Interviewer: What is the target?

Designer: A probable F420-dependent enzyme of the PPOX class, from Actinomycetes.

Interviewer: Here is its sequence, which may cover just one domain: MPKPPVSEPVAELLAKANPATITTLRKDGTPVSVATWYLWQNGQVLVNMDVSRKRLEHMRRDPRVALTVLDSDGWYRHVSLQGRVARLYTDGDLTDIDRLARHYIGKQYPERSRGRVSALIDIDQWFAWGIDD

And here is the starting minibinder: HETPEEKYYRLMLQLYMMLIGELMPYLQEDSDDPDLSEEQKRQKAAKIKAEIEEHLAKGKEYAEAGSGKLLAQYRAFRAAVKAQL

Predicted structure:
Amino acid sequence: MPKPPVSEPVAELLAKANPATITTLRKDGTPVSVATWYLWQNGQVLVNMDVSRKRLEHMRRDPRVALTVLDSDGWYRHVSLQGRVARLYTDGDLTDIDRLARHYIGKQYPERSRGRVSALIDIDQWFAWGIDD
Amino acid sequence: HETPEEKYYRLMLQLYMMLIGELMPYLQEDSDDPDLSEEQKRQKAAKIKAEIEEHLAKGKEYAEAGSGKLLAQYRAFRAAVKAQL
């Protein structure tokens, strides 16, 4: 599987507001996948979650993650990303979740009072389907 | 073709469905976690269920503001969620 950086066509795809999943590991190593918003920025993936979410508990214990990103215009174009959480930090002013919300729904995030955490994910390996080889 | 307002309602319903979908897998996991007391398991499950109900209520608002198709999708989704709670 290719190492970073991703190819320019893949970076262009990742910049779109695509459907995606993120996979994290339970304490016993069992993988769990959930749908997620993401941002592609500076060669990293940004995700954001409520402070009480299980995926955050998983990330704190084991930084290994995987994402599948499906092209919003047709899912046979897609990217698989294997990576690790490089940084977890509080999104105290809701700046990151609002960037995600504006990207996906065109307006700020509706929930304003819950604590949120951002994860910056470094990519270790990637591959793409239906995009320039 | 979909108006901007109809698109917004569809995207908002999709958001609340996605938030519920993130919570549903963990109802059973929390109840089986060997590190949690029975009271801790009950409290975590109750909090998750309450949040799911909150998101269902929000999803209803956007589905009702949207189209008959959106409302039908919401009703089917709600029935499936309620059957598992």

What is the site like?

Designer: It spans helices, strands and loops. The target offers a nonpolar patch around W37, I105, Y109 and P110, and many basic residues, including R26, K27, R53, K54, R55 and R114. The binder meets it with two helices and a loop. All structures and binding outcomes here are computed, not measured.

Interviewer: The first design pairs K47E with H55Y, in the binder's second helix. What happens?

Designer: The pair is predicted to improve binding and becomes the baseline. Position 47 loses a faint contact with target S52. Histidine 55 only grazes target R53, whereas tyrosine hydrogen-bonds to target R114, and binder Y16 gains a hydrogen bond to target E111. Tyrosine's longer reach may help, but neither mutation is tested alone.

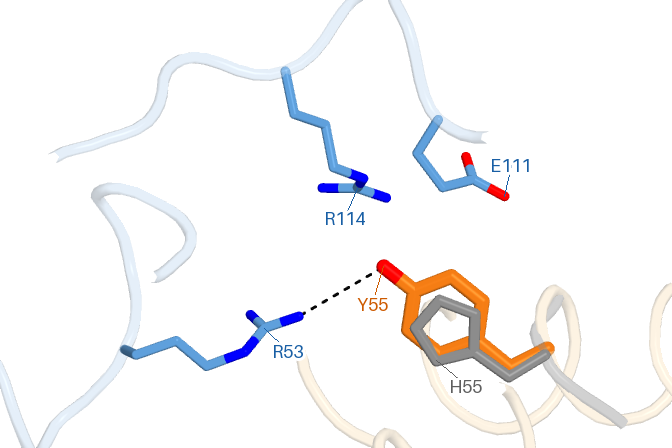
H55Y with target R53, E111 and R114; close-ups show the old side chain gray, the new one orange and target residues blue. The close-ups each come from a single predicted structure, whose polar contacts are dashed; a bond that most other predictions lack is treated as absent in the text.

Interviewer: What about L19D in the first helix, with D35I in the loop?

Designer: That scores far below the baseline. Binder position 19 stays in marginal contact with target Y109, while isoleucine 35 gives up the salt bridge to target K27. Binder Y16 also leaves target E111. A charge in a possibly sheltered position could be costly, as could losing the loop aspartate.

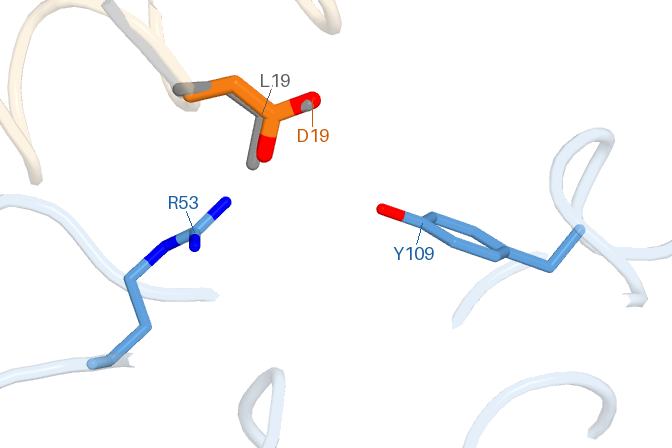
L19D with target R53 and Y109.

Interviewer: And D35Q alone?

Designer: It is predicted to impair binding severely. The neutral amide keeps no steady contact in place of the bridge to target K27. The binder's aspartate seems to matter here, through its charge or perhaps by shaping the loop.

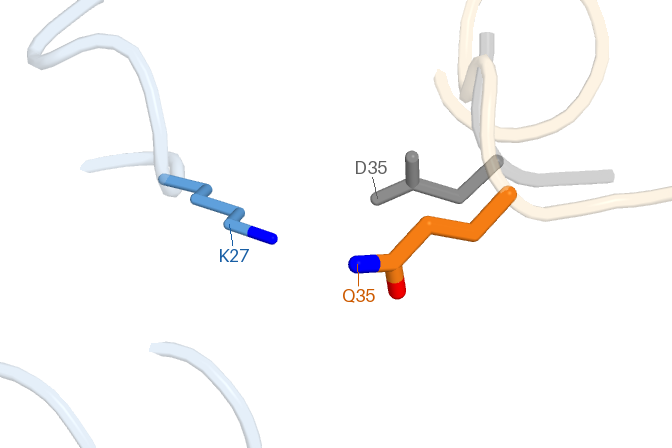
D35Q with target K27.

Interviewer: How does E51M fare, in the second helix?

Designer: It scores about level, so the baseline stays. The binder's glutamate bridges to target R53 and R114 but lies near the like charge of target D50. Methionine simply rests against R114. Lost attraction and relieved repulsion may cancel.

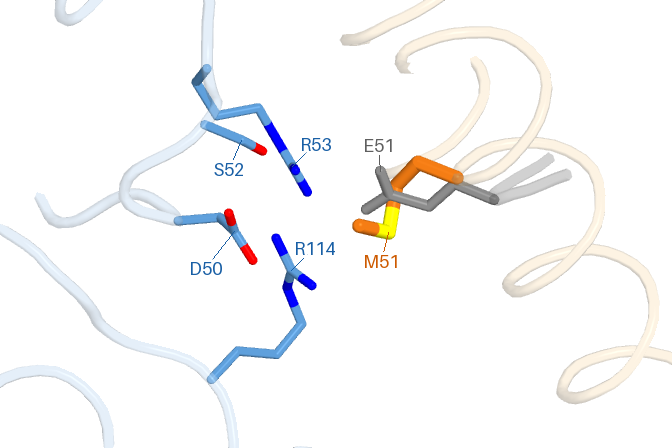
E51M with target D50, S52, R53 and R114.

Interviewer: What does D30E do, in the first helix?

Designer: It is computed to be unfavorable. The binder's aspartate forms a salt bridge with target K54, while glutamate finds no stable partner. The charge is unchanged, so the extra methylene probably misplaces it.

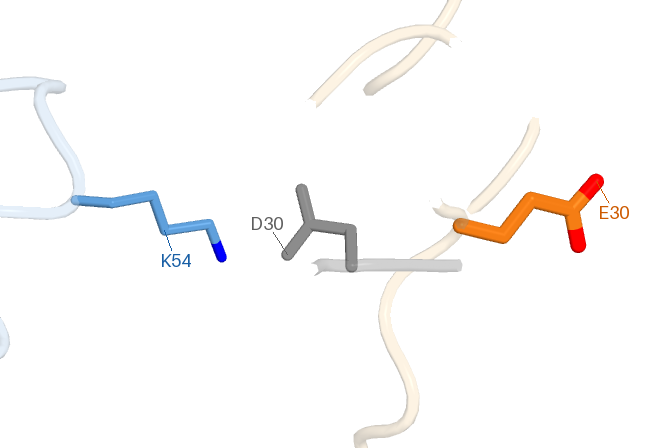
D30E with target K54.

Interviewer: And D35R, in the loop?

Designer: The design is less likely to bind, by the model. The bridge to target K27 gives way to a pairing of positive charges. Yet neutral glutamine scores lower still, so the missing aspartate seems a better explanation than repulsion.

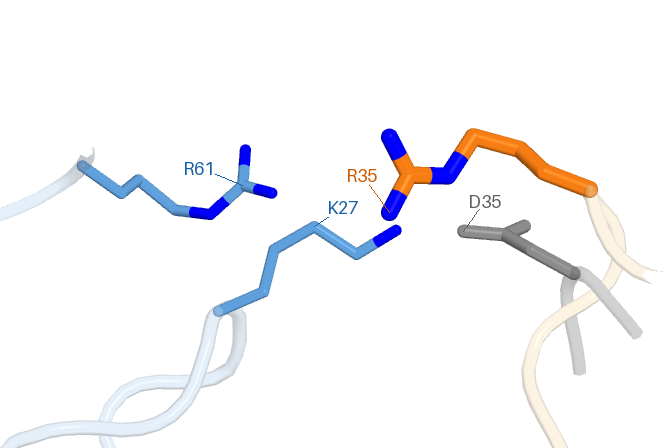
D35R with target K27 and R61.

Interviewer: Suppose L19F in the first helix comes with D33E in the loop.

Designer: Predicted binding falls sharply, and the model cannot place the binder reliably. In the baseline, binder L19 brushes target Y109 and binder D33 bridges to target K27. Both replacements are larger and might fit poorly, but there are no trustworthy new contacts to check.

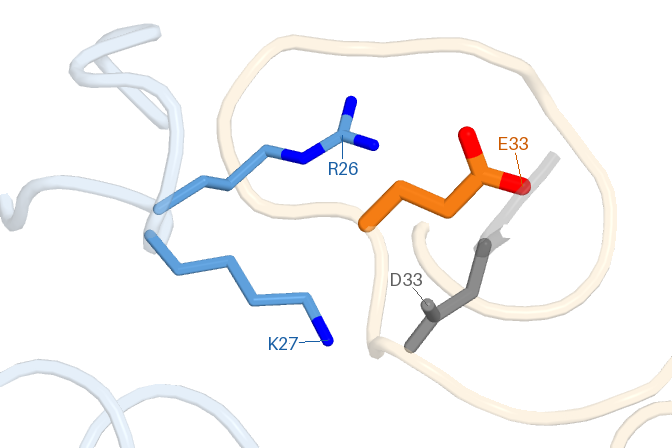
D33E laid onto the earlier design's pose, with target R26 and K27.

Interviewer: What of E22R with P25A, both in the first helix?

Designer: They are computed to be strongly unfavorable, with no dependable bound arrangement. Binder E22 normally lies against target V34 and bridges to target R53 and R55, so arginine would put positive charge among positive charges. Binder P25 has no steady contact, though replacing it could alter the helix's shape. Their effects cannot be separated.

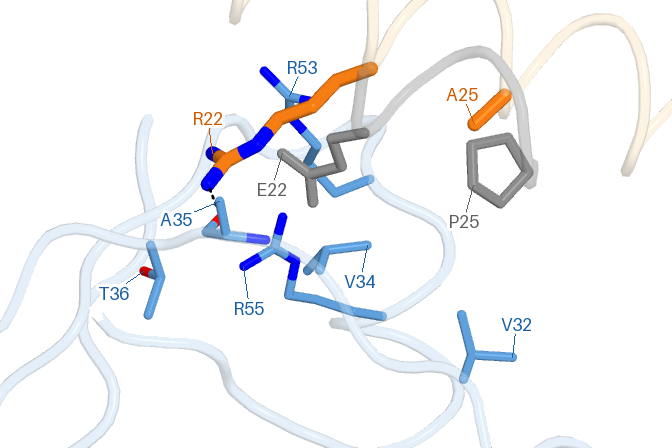
E22R and P25A with target V32, V34, A35, T36, R53 and R55.

Interviewer: How about K58Y, in the second helix?

Designer: It scores far below the baseline, and the binder's placement becomes uncertain. The binder's lysine lies along target E111 and forms a salt bridge with it. Tyrosine is neutral and bulkier, which suggests this acidic spot favors a flexible, positive partner.

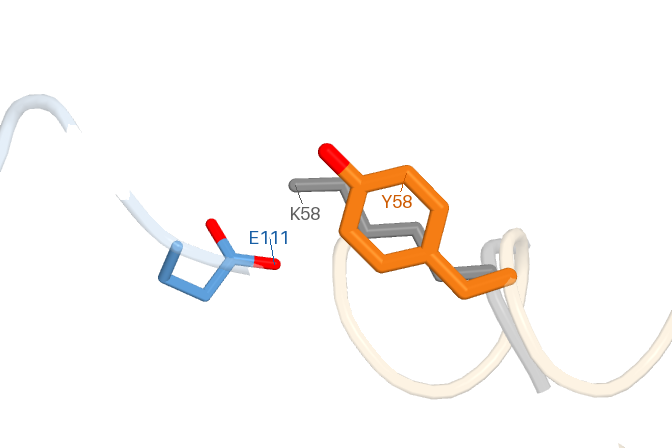
K58Y laid onto the earlier design's pose, with target E111.

Interviewer: And E29D in the first helix, with Y55E in the second?

Designer: Together they are predicted to impair binding. The shorter aspartate keeps the bridge to target R26 but loses contact with target K54 and a hydrogen bond to target H58. Glutamate 55 drops the hydrogen bond to target R114 and merely skims target R53. Either loss could be responsible, so acidity alone appears insufficient.

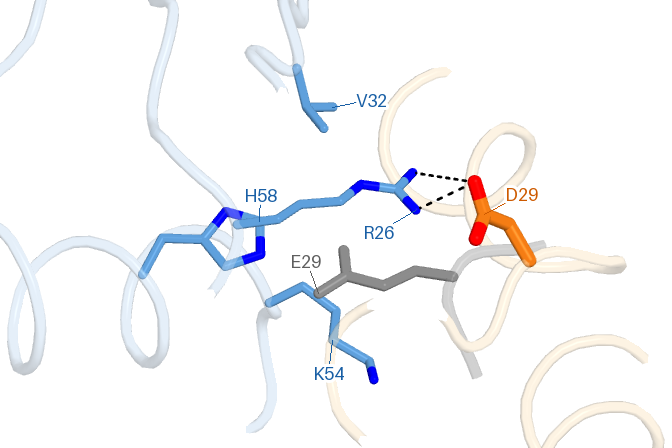
E29D with target R26, V32, K54 and H58.

Interviewer: What does E22A do?

Designer: It is less likely to bind, by the model. Alanine still touches target V34 from the first helix, but the bridges to target R53 and R55 disappear. Those arginines probably need a polar partner long enough to reach them.

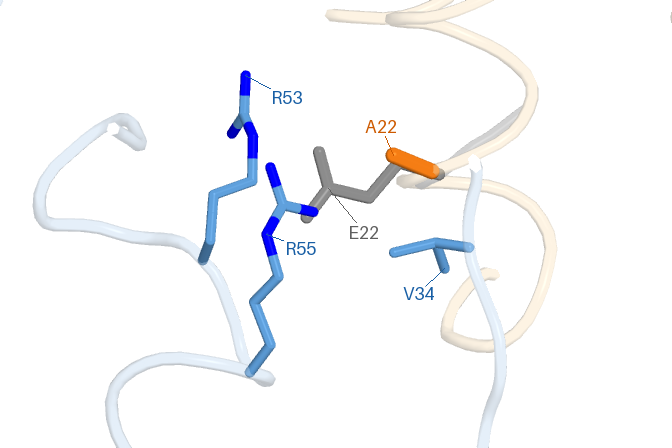
E22A with target V34, R53 and R55.

Interviewer: And Y26H, one turn along that helix?

Designer: It scores above the baseline and replaces it, joining K47E and H55Y. Like tyrosine, the binder's histidine nestles against target R53 and K54, but it adds a hydrogen bond to the K54 backbone. Binder Y55 also settles against target E111. The smaller ring plausibly puts a nitrogen where the backbone can use it.

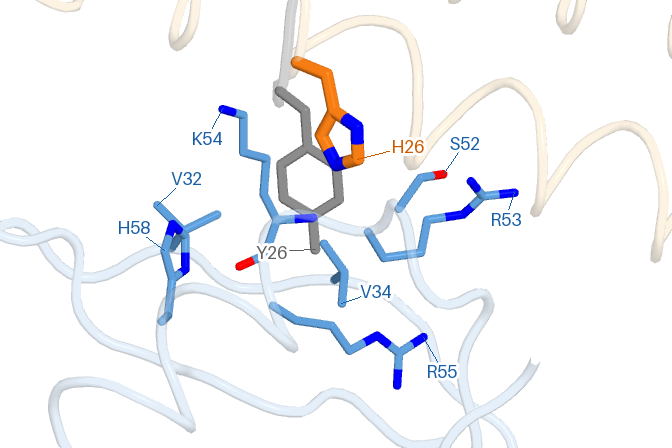
Y26H with target V32, V34, S52, R53, K54, R55 and H58.

Interviewer: What happens with E29S, also in the first helix?

Designer: The mutation is computed to be unfavorable. The binder's glutamate bridges to target R26, touches target K54 and hydrogen-bonds to target H58. Serine keeps none of this, and binder H26 loses its backbone hydrogen bond. Reach and charge apparently outweigh the glutamate's closeness to acidic target E57.

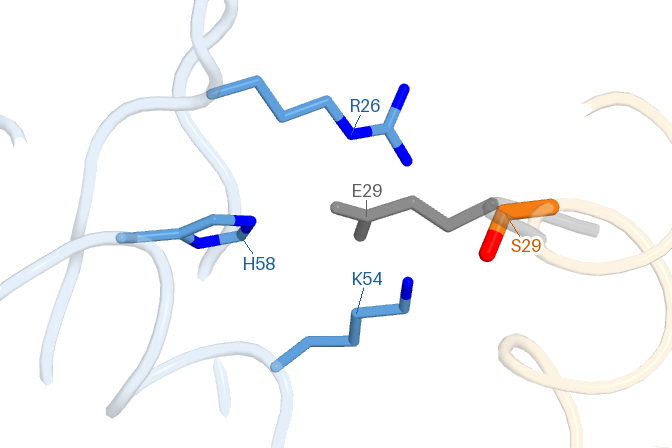
E29S with target R26, K54 and H58.

Interviewer: How about L15E in the first helix, with D33L in the loop?

Designer: A large loss of binding is predicted. Binder L15 sits against target W37, Y109 and P110; glutamate hydrogen-bonds to Y109 but loses P110. Leucine 33 trades the bridge to target K27 for contact with target E57, and binder H26 loses its hydrogen bond. Burying a charge in the nonpolar patch is a plausible cost, though it isn't isolated.

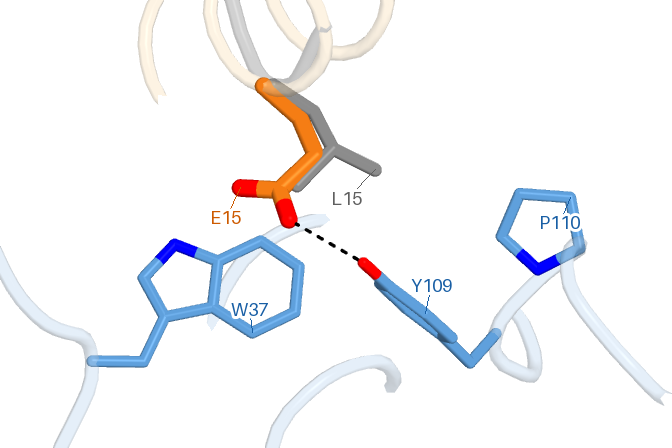
L15E with target W37, Y109 and P110.

Interviewer: And D33N alone?

Designer: Predicted binding is essentially unchanged, and the baseline stays. Binder D33 and D35 both lose their bridges to target K27. These bridges therefore look dispensable, and contacts alone don't explain why replacing D35 scores so poorly.

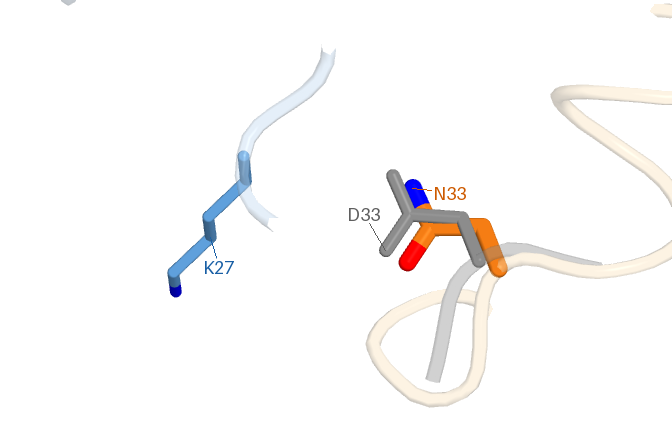
D33N with target K27.

Interviewer: What does Y55M do, in the second helix?

Designer: It makes binding far less likely, by the model, which finds no reliable placement. The binder's tyrosine leans on target E111 and hydrogen-bonds to target R114. Methionine lacks both ring and hydroxyl, and either may matter.

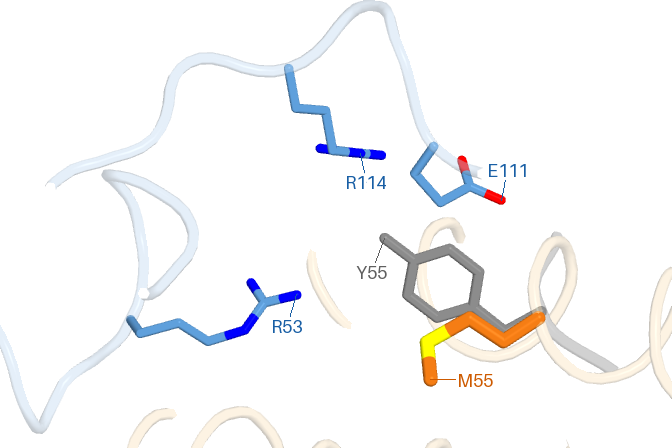
Y55M laid onto the earlier design's pose, with target R53, E111 and R114.

Interviewer: And E22Q with D30Y, both in the first helix?

Designer: They score about the same as the baseline, which is kept. Glutamine 22 replaces its salt bridges with hydrogen bonds to target R55 and the backbone of target A35. Tyrosine 30 rests against target K54, whose salt bridge passes to binder E29. These contacts may compensate, although one mutation could be masking the other.

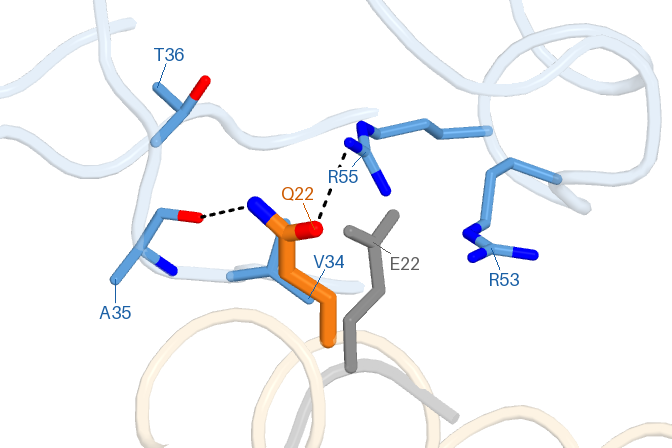
E22Q with target V34, A35, T36, R53 and R55.

Interviewer: Which design is best overall?

Designer: The one carrying Y26H, K47E and H55Y. It scores far above the start, with a confidently predicted interface.

Its sequence is: HETPEEKYYRLMLQLYMMLIGELMPHLQEDSDDPDLSEEQKRQKAAEIKAEIEEYLAKGKEYAEAGSGKLLAQYRAFRAAVKAQL

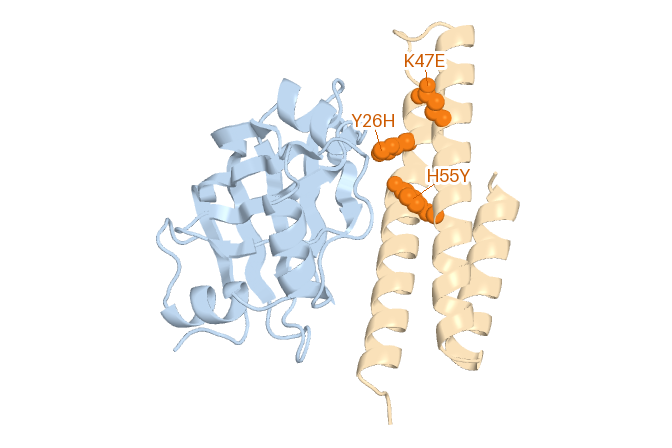
The final complex, with the target pale blue, the binder pale orange and side chains that differ from the start as orange spheres.

Interviewer: So what does this target want from a binder?

Designer: The predictions favor a first helix with nonpolar L11, M12 and L15 covering the target's I105, W37, Y109 and P110, though those positions are little tested. Further along, the binder does well with a long polar side chain at 22 facing target R53 and R55, histidine at 26 for the target K54 backbone, and glutamate at 29 for target R26. Aspartate is preferred to glutamate at 30, and to everything tried at 35. In the second helix, the model favors binder Y55 and K58 at target R114 and E111, while binder position 51 tolerates methionine and loop position 33 asparagine.

The predictions argue against trimming binder positions 22 or 29 to small residues and against replacing D35, Y55 or K58. Less certainly, since those mutations come in pairs, they discourage acids at 15 or 19 and a positive charge at 22.